# Side-chain swaps in a minibinder against a Knr4/Smi1-like protein

The target was a bacterial Knr4/Smi1-like domain-containing protein.

Target sequence: MTNWVDGAIDDPRPASDTAVRQAEDELEVSLPSEFLAVARVHQGAAPVPAGIDLPNGFSTAVDHLLHFEDSPFVSNIVAAIFPLLDVLDEGIIPFAADVGGDFFCFDYRADTNHPSIAFWSVDWGVVPLAPNFATFLDMLRA

Starting binder sequence: MSPEEKRISRLLRYMYVRAYFEAVVAGDNEEARRALRLLNAAGDNSEKFLERLRLFKSFRKQVLGQ

A model of the two together, with the target as the first chain:
């Protein structure tokens, strides 16, 4: 079971239905229901445990879920993509920041209805992690 | 690059993207070119950047009238 606590960067708060719908509309995706069940209540929050081992032998941790609401910072799920348009493939949608300043993403490229989970970094690009959000959460450890 | 340096760099890129977007909407060609020059100062992929931006739904609606 994953607990969620306030993030270090932004105050977590529930997302409005309007903010979620606007994000899905702009991204032209349907976000996974299991993710929304968490993110609507805990936007900007961090999971406990947060650590994760990557298949390339490195480790990182989830820092916080991205927000759905407007922000002067690039911690919003739509705004996080804008500075990465030259390097982020279409169909890769960040949903959480890691402690290193890169992102955990939904990967819609193989199945637009059932995205897998990947880690994206400036150094490694897309690194596949899990077949879905629930499995991704099961990978988290102390 | 530190997580903070990454965050600052991305905030600056976001600001230049917004400046470009708003300049195009306003028909301000000089500001649009300035925003692109600032965005390009950190990278060499402005063509790919603009190609992707034009696919964004808000850009298509507000700039292209779609």
């Amino acid at each position: 079971m994953t607990n969620w606590v306030d993030g270090a960067i932004d105050d977590p708060r529930p997302a409005s239905d309007t903010a979620v719908r606007q994000a899905e509309d702009e991204l032209e995706v349907s976000l996974p229901s299991e993710f929304l069940a968490v993110a609507r209540v805990h936007q900007g929050a961090a999971p406990v445990p947060a650590g994760i081992d990557l298949p390339n032998g490195f480790s990182t941790a989830v820092d916080h879920l991205l927000h759905f609401e407007d922000s002067p910072f690039v911690s919003n799920i739509v705004a996080a993509i804008f500075p990465l348009l030259d390097v982020l493939d279409e169909g890769i949608i960040p949903f959480a920041a890691d402690v290193g300043g890169d992102f955990f993403c939904f990967d819609y490229r193989a199945d637009t209805n059932h995205p897998s989970i990947a880690f994206w970094s400036v150094d490694w690009g897309v690194v596949p992690l899990a077949p879905n959000f629930a499995t991704f959460l099961d990978m988290l450890r102390a | 690059m530190s997580p903070e340096e990454k965050r600052i760099s991305r905030l600056l890129r976001y600001m230049y993207v917004r400046a470009y977007f708003e300049a195009v909407v306003a028909g301000d060609n000089e500001e649009a070119r300035r925003a692109l020059r600032l965005l390009n100062a950190a990278g060499d992929n402005s063509e790919k950047f603009l190609e992707r931006l034009r696919l964004f739904k808000s850009f298509r609606k507000q700039v292209l009238g779609q």

Every structure and binding outcome described here was predicted by computation, and none was measured.

## 1. Y14→V

The swap Y14→V, in the binder's first helix, was predicted to diminish binding sharply relative to the starting design, which served as the first reference. The tyrosine had rested against V74, A79 and F82 of the target, whereas the valine variant could not be placed reliably. In this arrangement, valine was probably too short to reach that nonpolar patch. The swap was dropped.

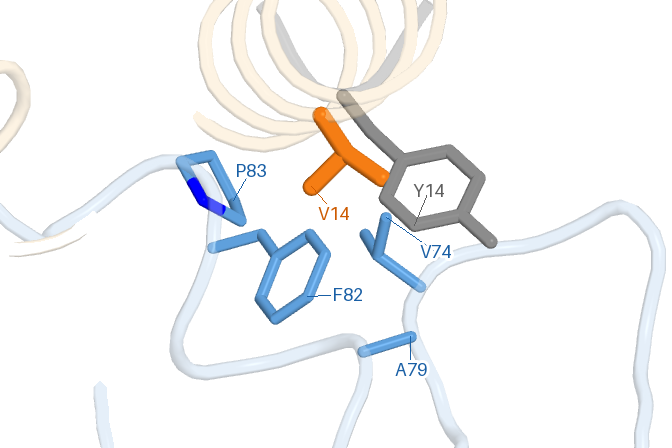
Y14→V overlaid on the reference pose, with the old side chain in gray, the new one in orange and target residues V74, A79, F82 and P83 in blue. Here and below, any dashes link polar atoms that lie close in one sampled model; a bond that most other predictions lack is treated as absent in the text.

## 2. R13→W + N45→K

Together, R13→W + N45→K were predicted to destabilize the complex severely. In helix 1, binder R13 had formed a salt bridge with target D86 and had lain against target P83, hydrogen bonding to its backbone. Binder N45, in a loop, had only grazed D86. The variant had no dependable binding mode. Loss of the charge pair was a plausible cause, but the effects of the swaps could not be separated, and neither was kept.

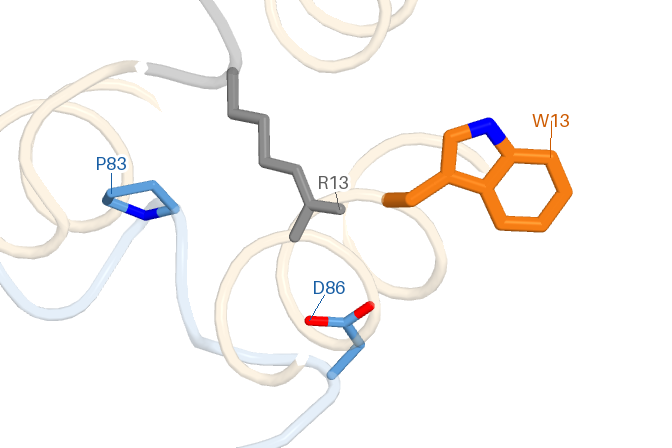
R13→W overlaid on the reference pose, beside target P83 and D86.

## 3. P3→R

Near the start of helix 1, P3→R was predicted to diminish binding greatly. The proline had sat against target G100, and with arginine no convincing complex emerged. A long, charged side chain may have fitted poorly so close to the target's backbone. The reference retained proline.

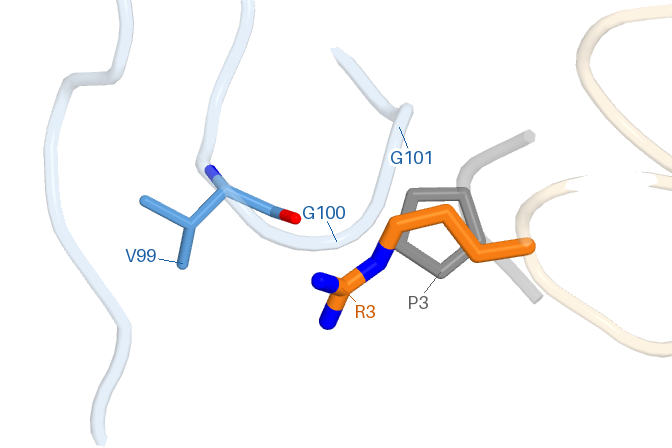
P3→R overlaid on the reference pose, near target V99, G100 and G101.

## 4. V17→A

Shortening a helix 1 side chain by V17→A was predicted to boost binding substantially. Valine had touched target F82, while alanine had no consistent partner. Elsewhere, binder F49 reached F82, binder R10 moved from target P83 to W120, and binder N45 gained a hydrogen bond to the backbone of target D86. Binder R13 and K57 lost some packing.

The benefit therefore seemed indirect: a smaller residue may have let its neighbors settle more favorably. This variant became the reference.

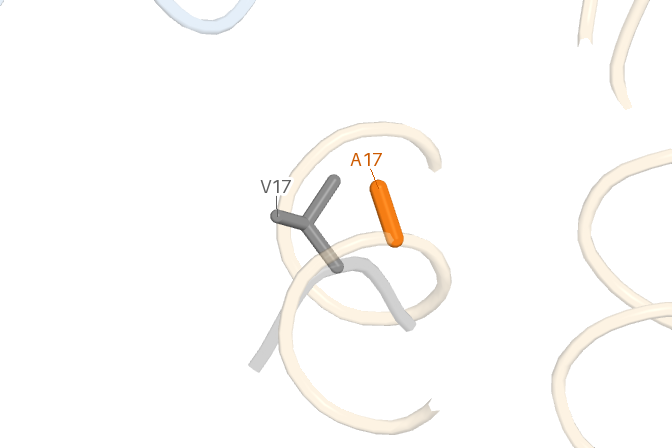
V17→A with the earlier binder overlaid on the variant's pose, and no target residue near enough to be drawn.

## 5. F56→T

The variant carrying F56→T, in the loop before helix 4, was predicted to destabilize the complex markedly. The phenyl ring had nestled among target E26, I81, F82 and L85, of which threonine reached only L85. Binder S58 and F59 moved against F82, and binder Q62 hydrogen bonded to E26, but these adjustments apparently could not replace a large ring in a mostly hydrophobic site. Phenylalanine stayed.

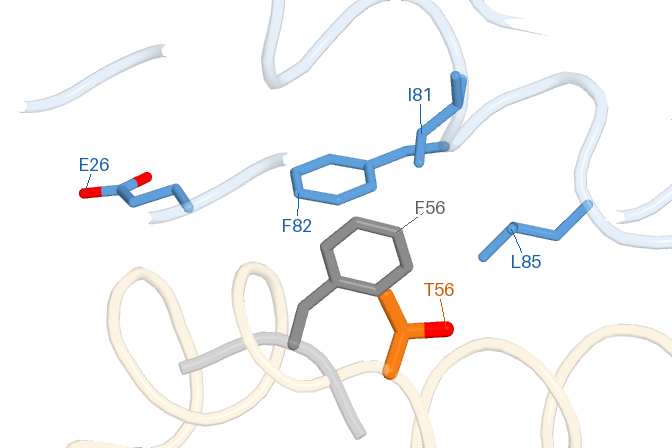
F56→T among target E26, I81, F82 and L85.

## 6. Y14→I

The helix 1 swap Y14→I was predicted to diminish binding strongly. In the current reference, tyrosine lay against target F82 and P83, and isoleucine kept only F82. Binder R10 also slipped from target W120 back to P83, and binder R13 lost its hydrogen bond to the P83 backbone. In this pose, a branched side chain seemed a poor substitute for the broad ring, and the reference was unchanged.

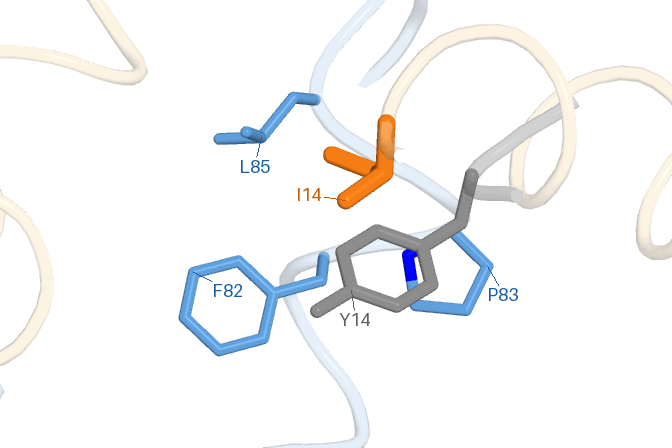
Y14→I beside target F82, P83 and L85.

## 7. K57→H

At the start of helix 4, K57→H was predicted to destabilize the complex considerably. The backbone hydrogen bond to target E26 survived, but the salt bridge to target D25 disappeared, as did contacts between binder N45 and target D86. Histidine is shorter than lysine and mostly uncharged at neutral pH, so it probably suited this acidic stretch less well. It was not adopted.

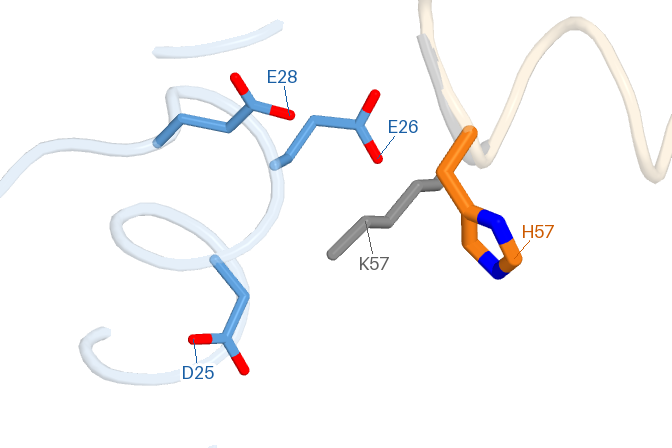
K57→H near target D25, E26 and E28.

## 8. D44→G

In the loop before helix 3, D44→G was predicted to stabilize the complex. Aspartate had made no lasting contact, and glycine merely brushed target D86, yet the binder shifted its position. Binder P3 and K6 gave up contacts with target G100 and G101. Instead, binder R7 met target D123, and binder R10 hydrogen bonded to the backbone of target V122 and D123.

Glycine may have allowed a loop conformation that favored this seating, and removing a negative charge near D86 may also have helped. The variant became the reference, now carrying V17→A + D44→G.

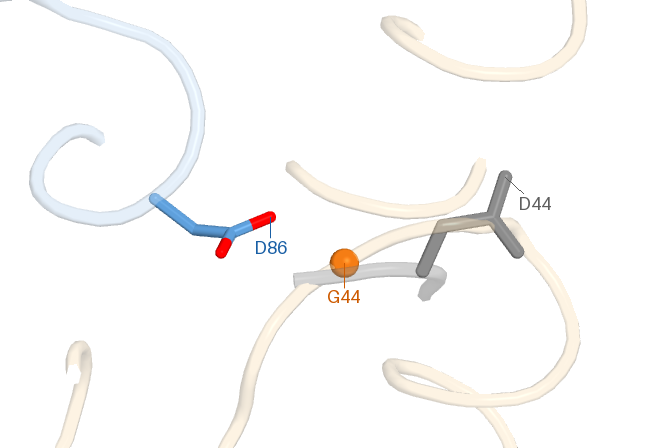
D44→G beside target D86.

## 9. R18→T

Introducing R18→T into helix 1 was predicted to diminish binding. Arginine had leaned on target P83, whereas threonine scarcely reached target F82. The binder slid back toward target G100 and G101, and its R7 and R10 lost contacts at target V122 and D123. The long arginine may have helped brace the newer pose, and it was retained.

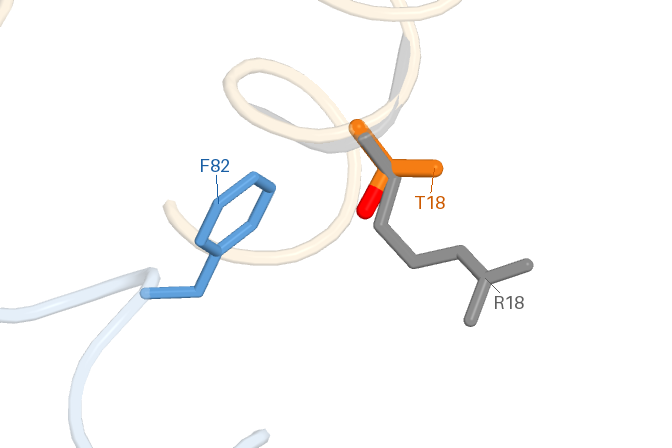
R18→T near target F82, with the earlier binder overlaid on the variant's pose.

## 10. G44→P

The loop swap G44→P was predicted to destabilize the complex. Both residues made only glancing contact with target D86, but with proline, helix 1 retreated from target V122 and D123 toward G100 and G101. Proline lacks the original aspartate's charge just as glycine does, which suggested that backbone freedom mattered more to the pose than charge removal. Glycine remained in the reference.

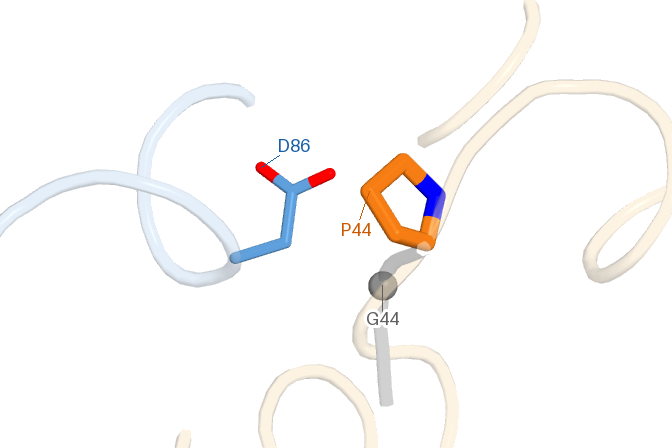
G44→P beside target D86.

## 11. L53→K

In helix 3, L53→K was predicted to diminish binding drastically. Leucine had covered target F82 and L85, and the lysine variant found no reliable placement. Burying a charge against these nonpolar side chains would cost it its hydration without supplying a partner, a likely reason for the result. The swap was discarded.

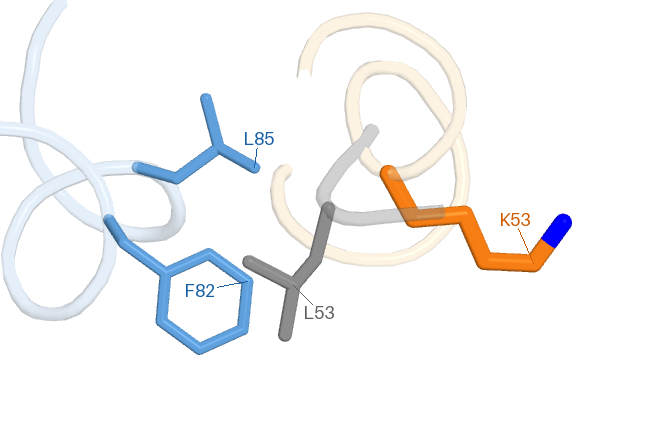
L53→K next to target F82 and L85.

## 12. R18→M

The swap R18→M in helix 1 was predicted to destabilize the complex greatly. Methionine lay against target F82 in place of arginine's contact with target P83, and the binder again traded contacts at target V122 and D123 for those at G100 and G101. Since threonine had produced a similar shift, a long side chain alone seemed insufficient, and arginine's charged tip or extra reach may have mattered. The reference stood.

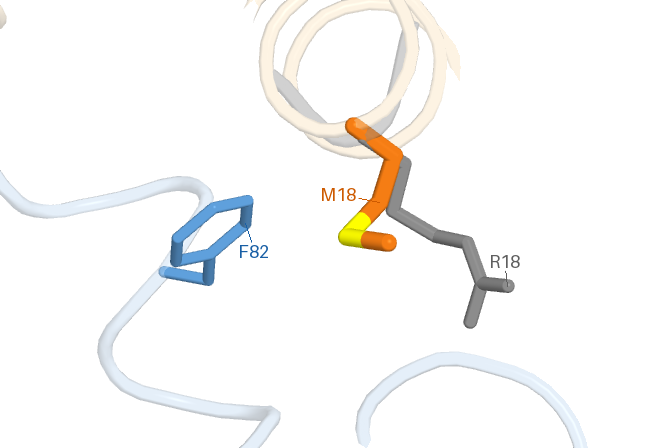
R18→M near target F82, with the earlier binder overlaid on the variant's pose.

## 13. R10→L + F49→Y

Combining R10→L + F49→Y was predicted to diminish binding steeply. In helix 1, arginine had hydrogen bonded to the backbone of target V122 and D123 while lying along V122, W124 and G125. Leucine, whose side chain cannot form such bonds, sat against target P83, L84 and F103 in a shifted pose. In helix 3, tyrosine preserved phenylalanine's contacts with target L85 and D86 and added a hydrogen bond to the backbone of target F82.

Losing arginine looked the likelier cause, although neither swap was tested alone. Both were set aside.

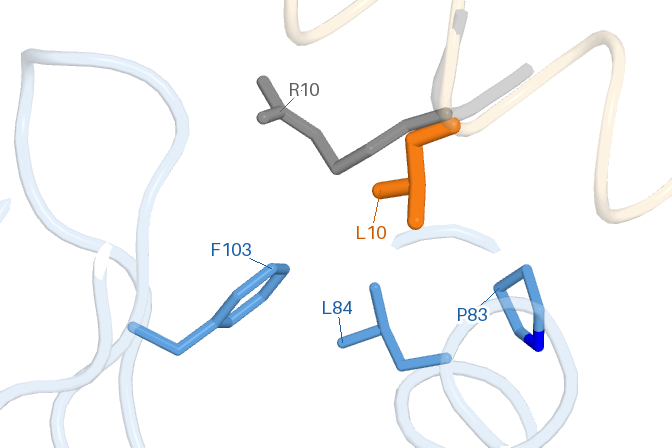
R10→L near target P83, L84 and F103, with the earlier binder overlaid on the variant's pose.

## 14. K57→R

The helix 4 swap K57→R was predicted to leave binding essentially unchanged. In this pose, both residues hydrogen bonded to target E26 through their own backbone. Arginine also preserved a long, positive side chain near the acidic stretch, which may explain why it was tolerated where histidine had not been. The reference kept lysine.

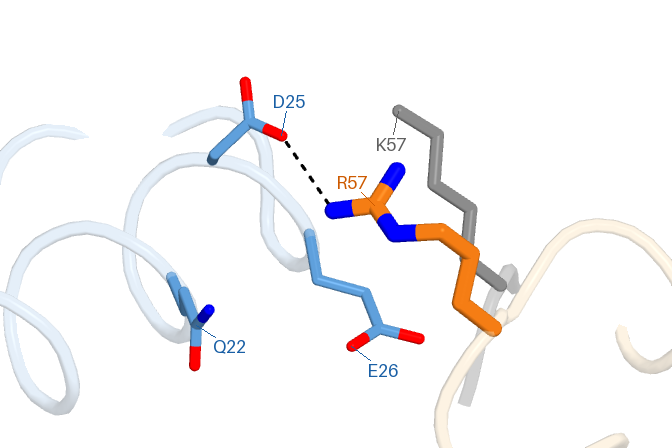
K57→R near target Q22, D25 and E26.

## 15. Y14→V + F21→L

The paired helix 1 swaps Y14→V + F21→L were predicted to boost binding. Tyrosine had by now come to lie against target P83, L84 and W120, and valine fitted against target L84, V87 and W120. Leucine maintained phenylalanine's contacts with target F73, F82 and P83. Binder L11 lost touch with target V122, and binder R52 lost a salt bridge to target E90.

Y14→V had fared very badly in variant 1, but the position now faced a different hydrophobic patch, which may have suited a compact residue. The gain could not be assigned to either swap alone, and both entered the reference.

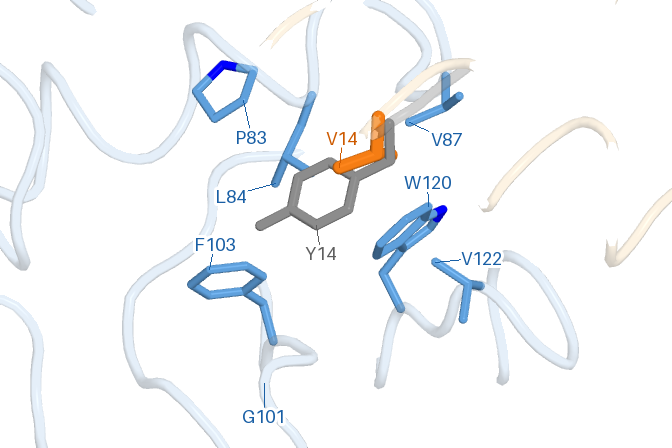
Y14→V among target residues including P83, L84, V87 and W120.

## 16. V25→E

Farther along helix 1, V25→E was predicted to destabilize the complex severely. Valine had made a nonpolar contact with target F73, and with glutamate no trustworthy pose was found. A carboxylate was presumably a poor partner for the aromatic ring. Valine was kept.

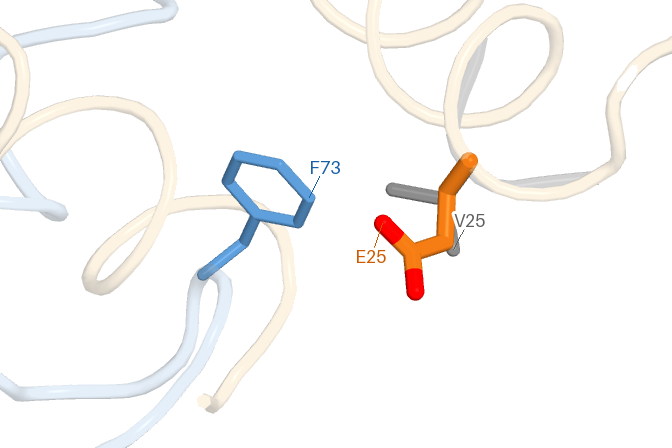
V25→E overlaid on the reference pose, beside target F73.

## 17. V14→I + L21→K

The combination V14→I + L21→K, both in helix 1, was predicted to diminish binding sharply. Isoleucine touched target L84, V87 and W120 just as valine had. Lysine kept target F82 but lost leucine's contacts with F73 and P83, while binder R10 left target W124 and G125 and met V87. A charge on the hydrophobic face was the more obvious liability, though crowding by isoleucine could not be excluded. Neither swap was carried forward.

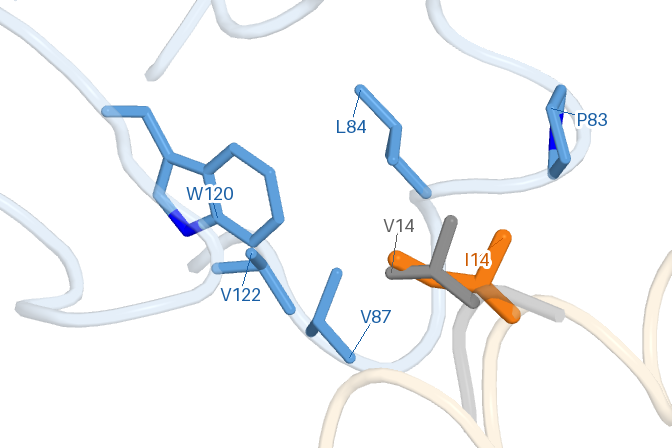
V14→I among target P83, L84, V87, W120 and V122.

## The resulting design and the target's preferences

The best design overall was variant 15, which carried Y14→V + V17→A + F21→L + D44→G. Together, these swaps were predicted to boost binding greatly over the starting design.

Final binder sequence: MSPEEKRISRLLRVMYARAYLEAVVAGDNEEARRALRLLNAAGGNSEKFLERLRLFKSFRKQVLGQ

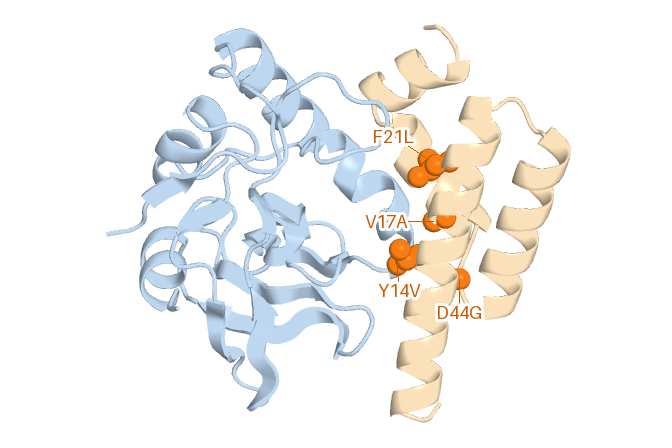
The whole final complex, with the target in pale blue, the binder in pale orange and the side chains that differ from the start as orange spheres.

The predictions favored a nonpolar binder face over the target's F73 and its helical surface from V78 to V87. Binder F56 supplied a large ring beside target I81, F82 and L85, supported by binder L53 and F49. Along helix 1, binder L21 and V25 covered target F73. The preferred size at binder position 14 appeared to depend on context: tyrosine when it faced target F82, and valine, in company with binder L21, when it faced target L84 and W120.

Around this core, the predictions favored arginine at binder position 10 to bond with the backbone of target V122 and D123, at 13 to pair with target D86, and at 18 to lie against target P83. Either lysine or arginine served at binder position 57, near target D25 and E26. A small alanine at binder position 17 and a flexible glycine at 44 were also preferred, probably for how they let the binder sit.

The changes to avoid, according to the models, were placing charges on the nonpolar face at binder positions 25, 53 and probably 21, shrinking the ring at 56, replacing the flanking basic residues with neutral ones, and stiffening the loop at 44.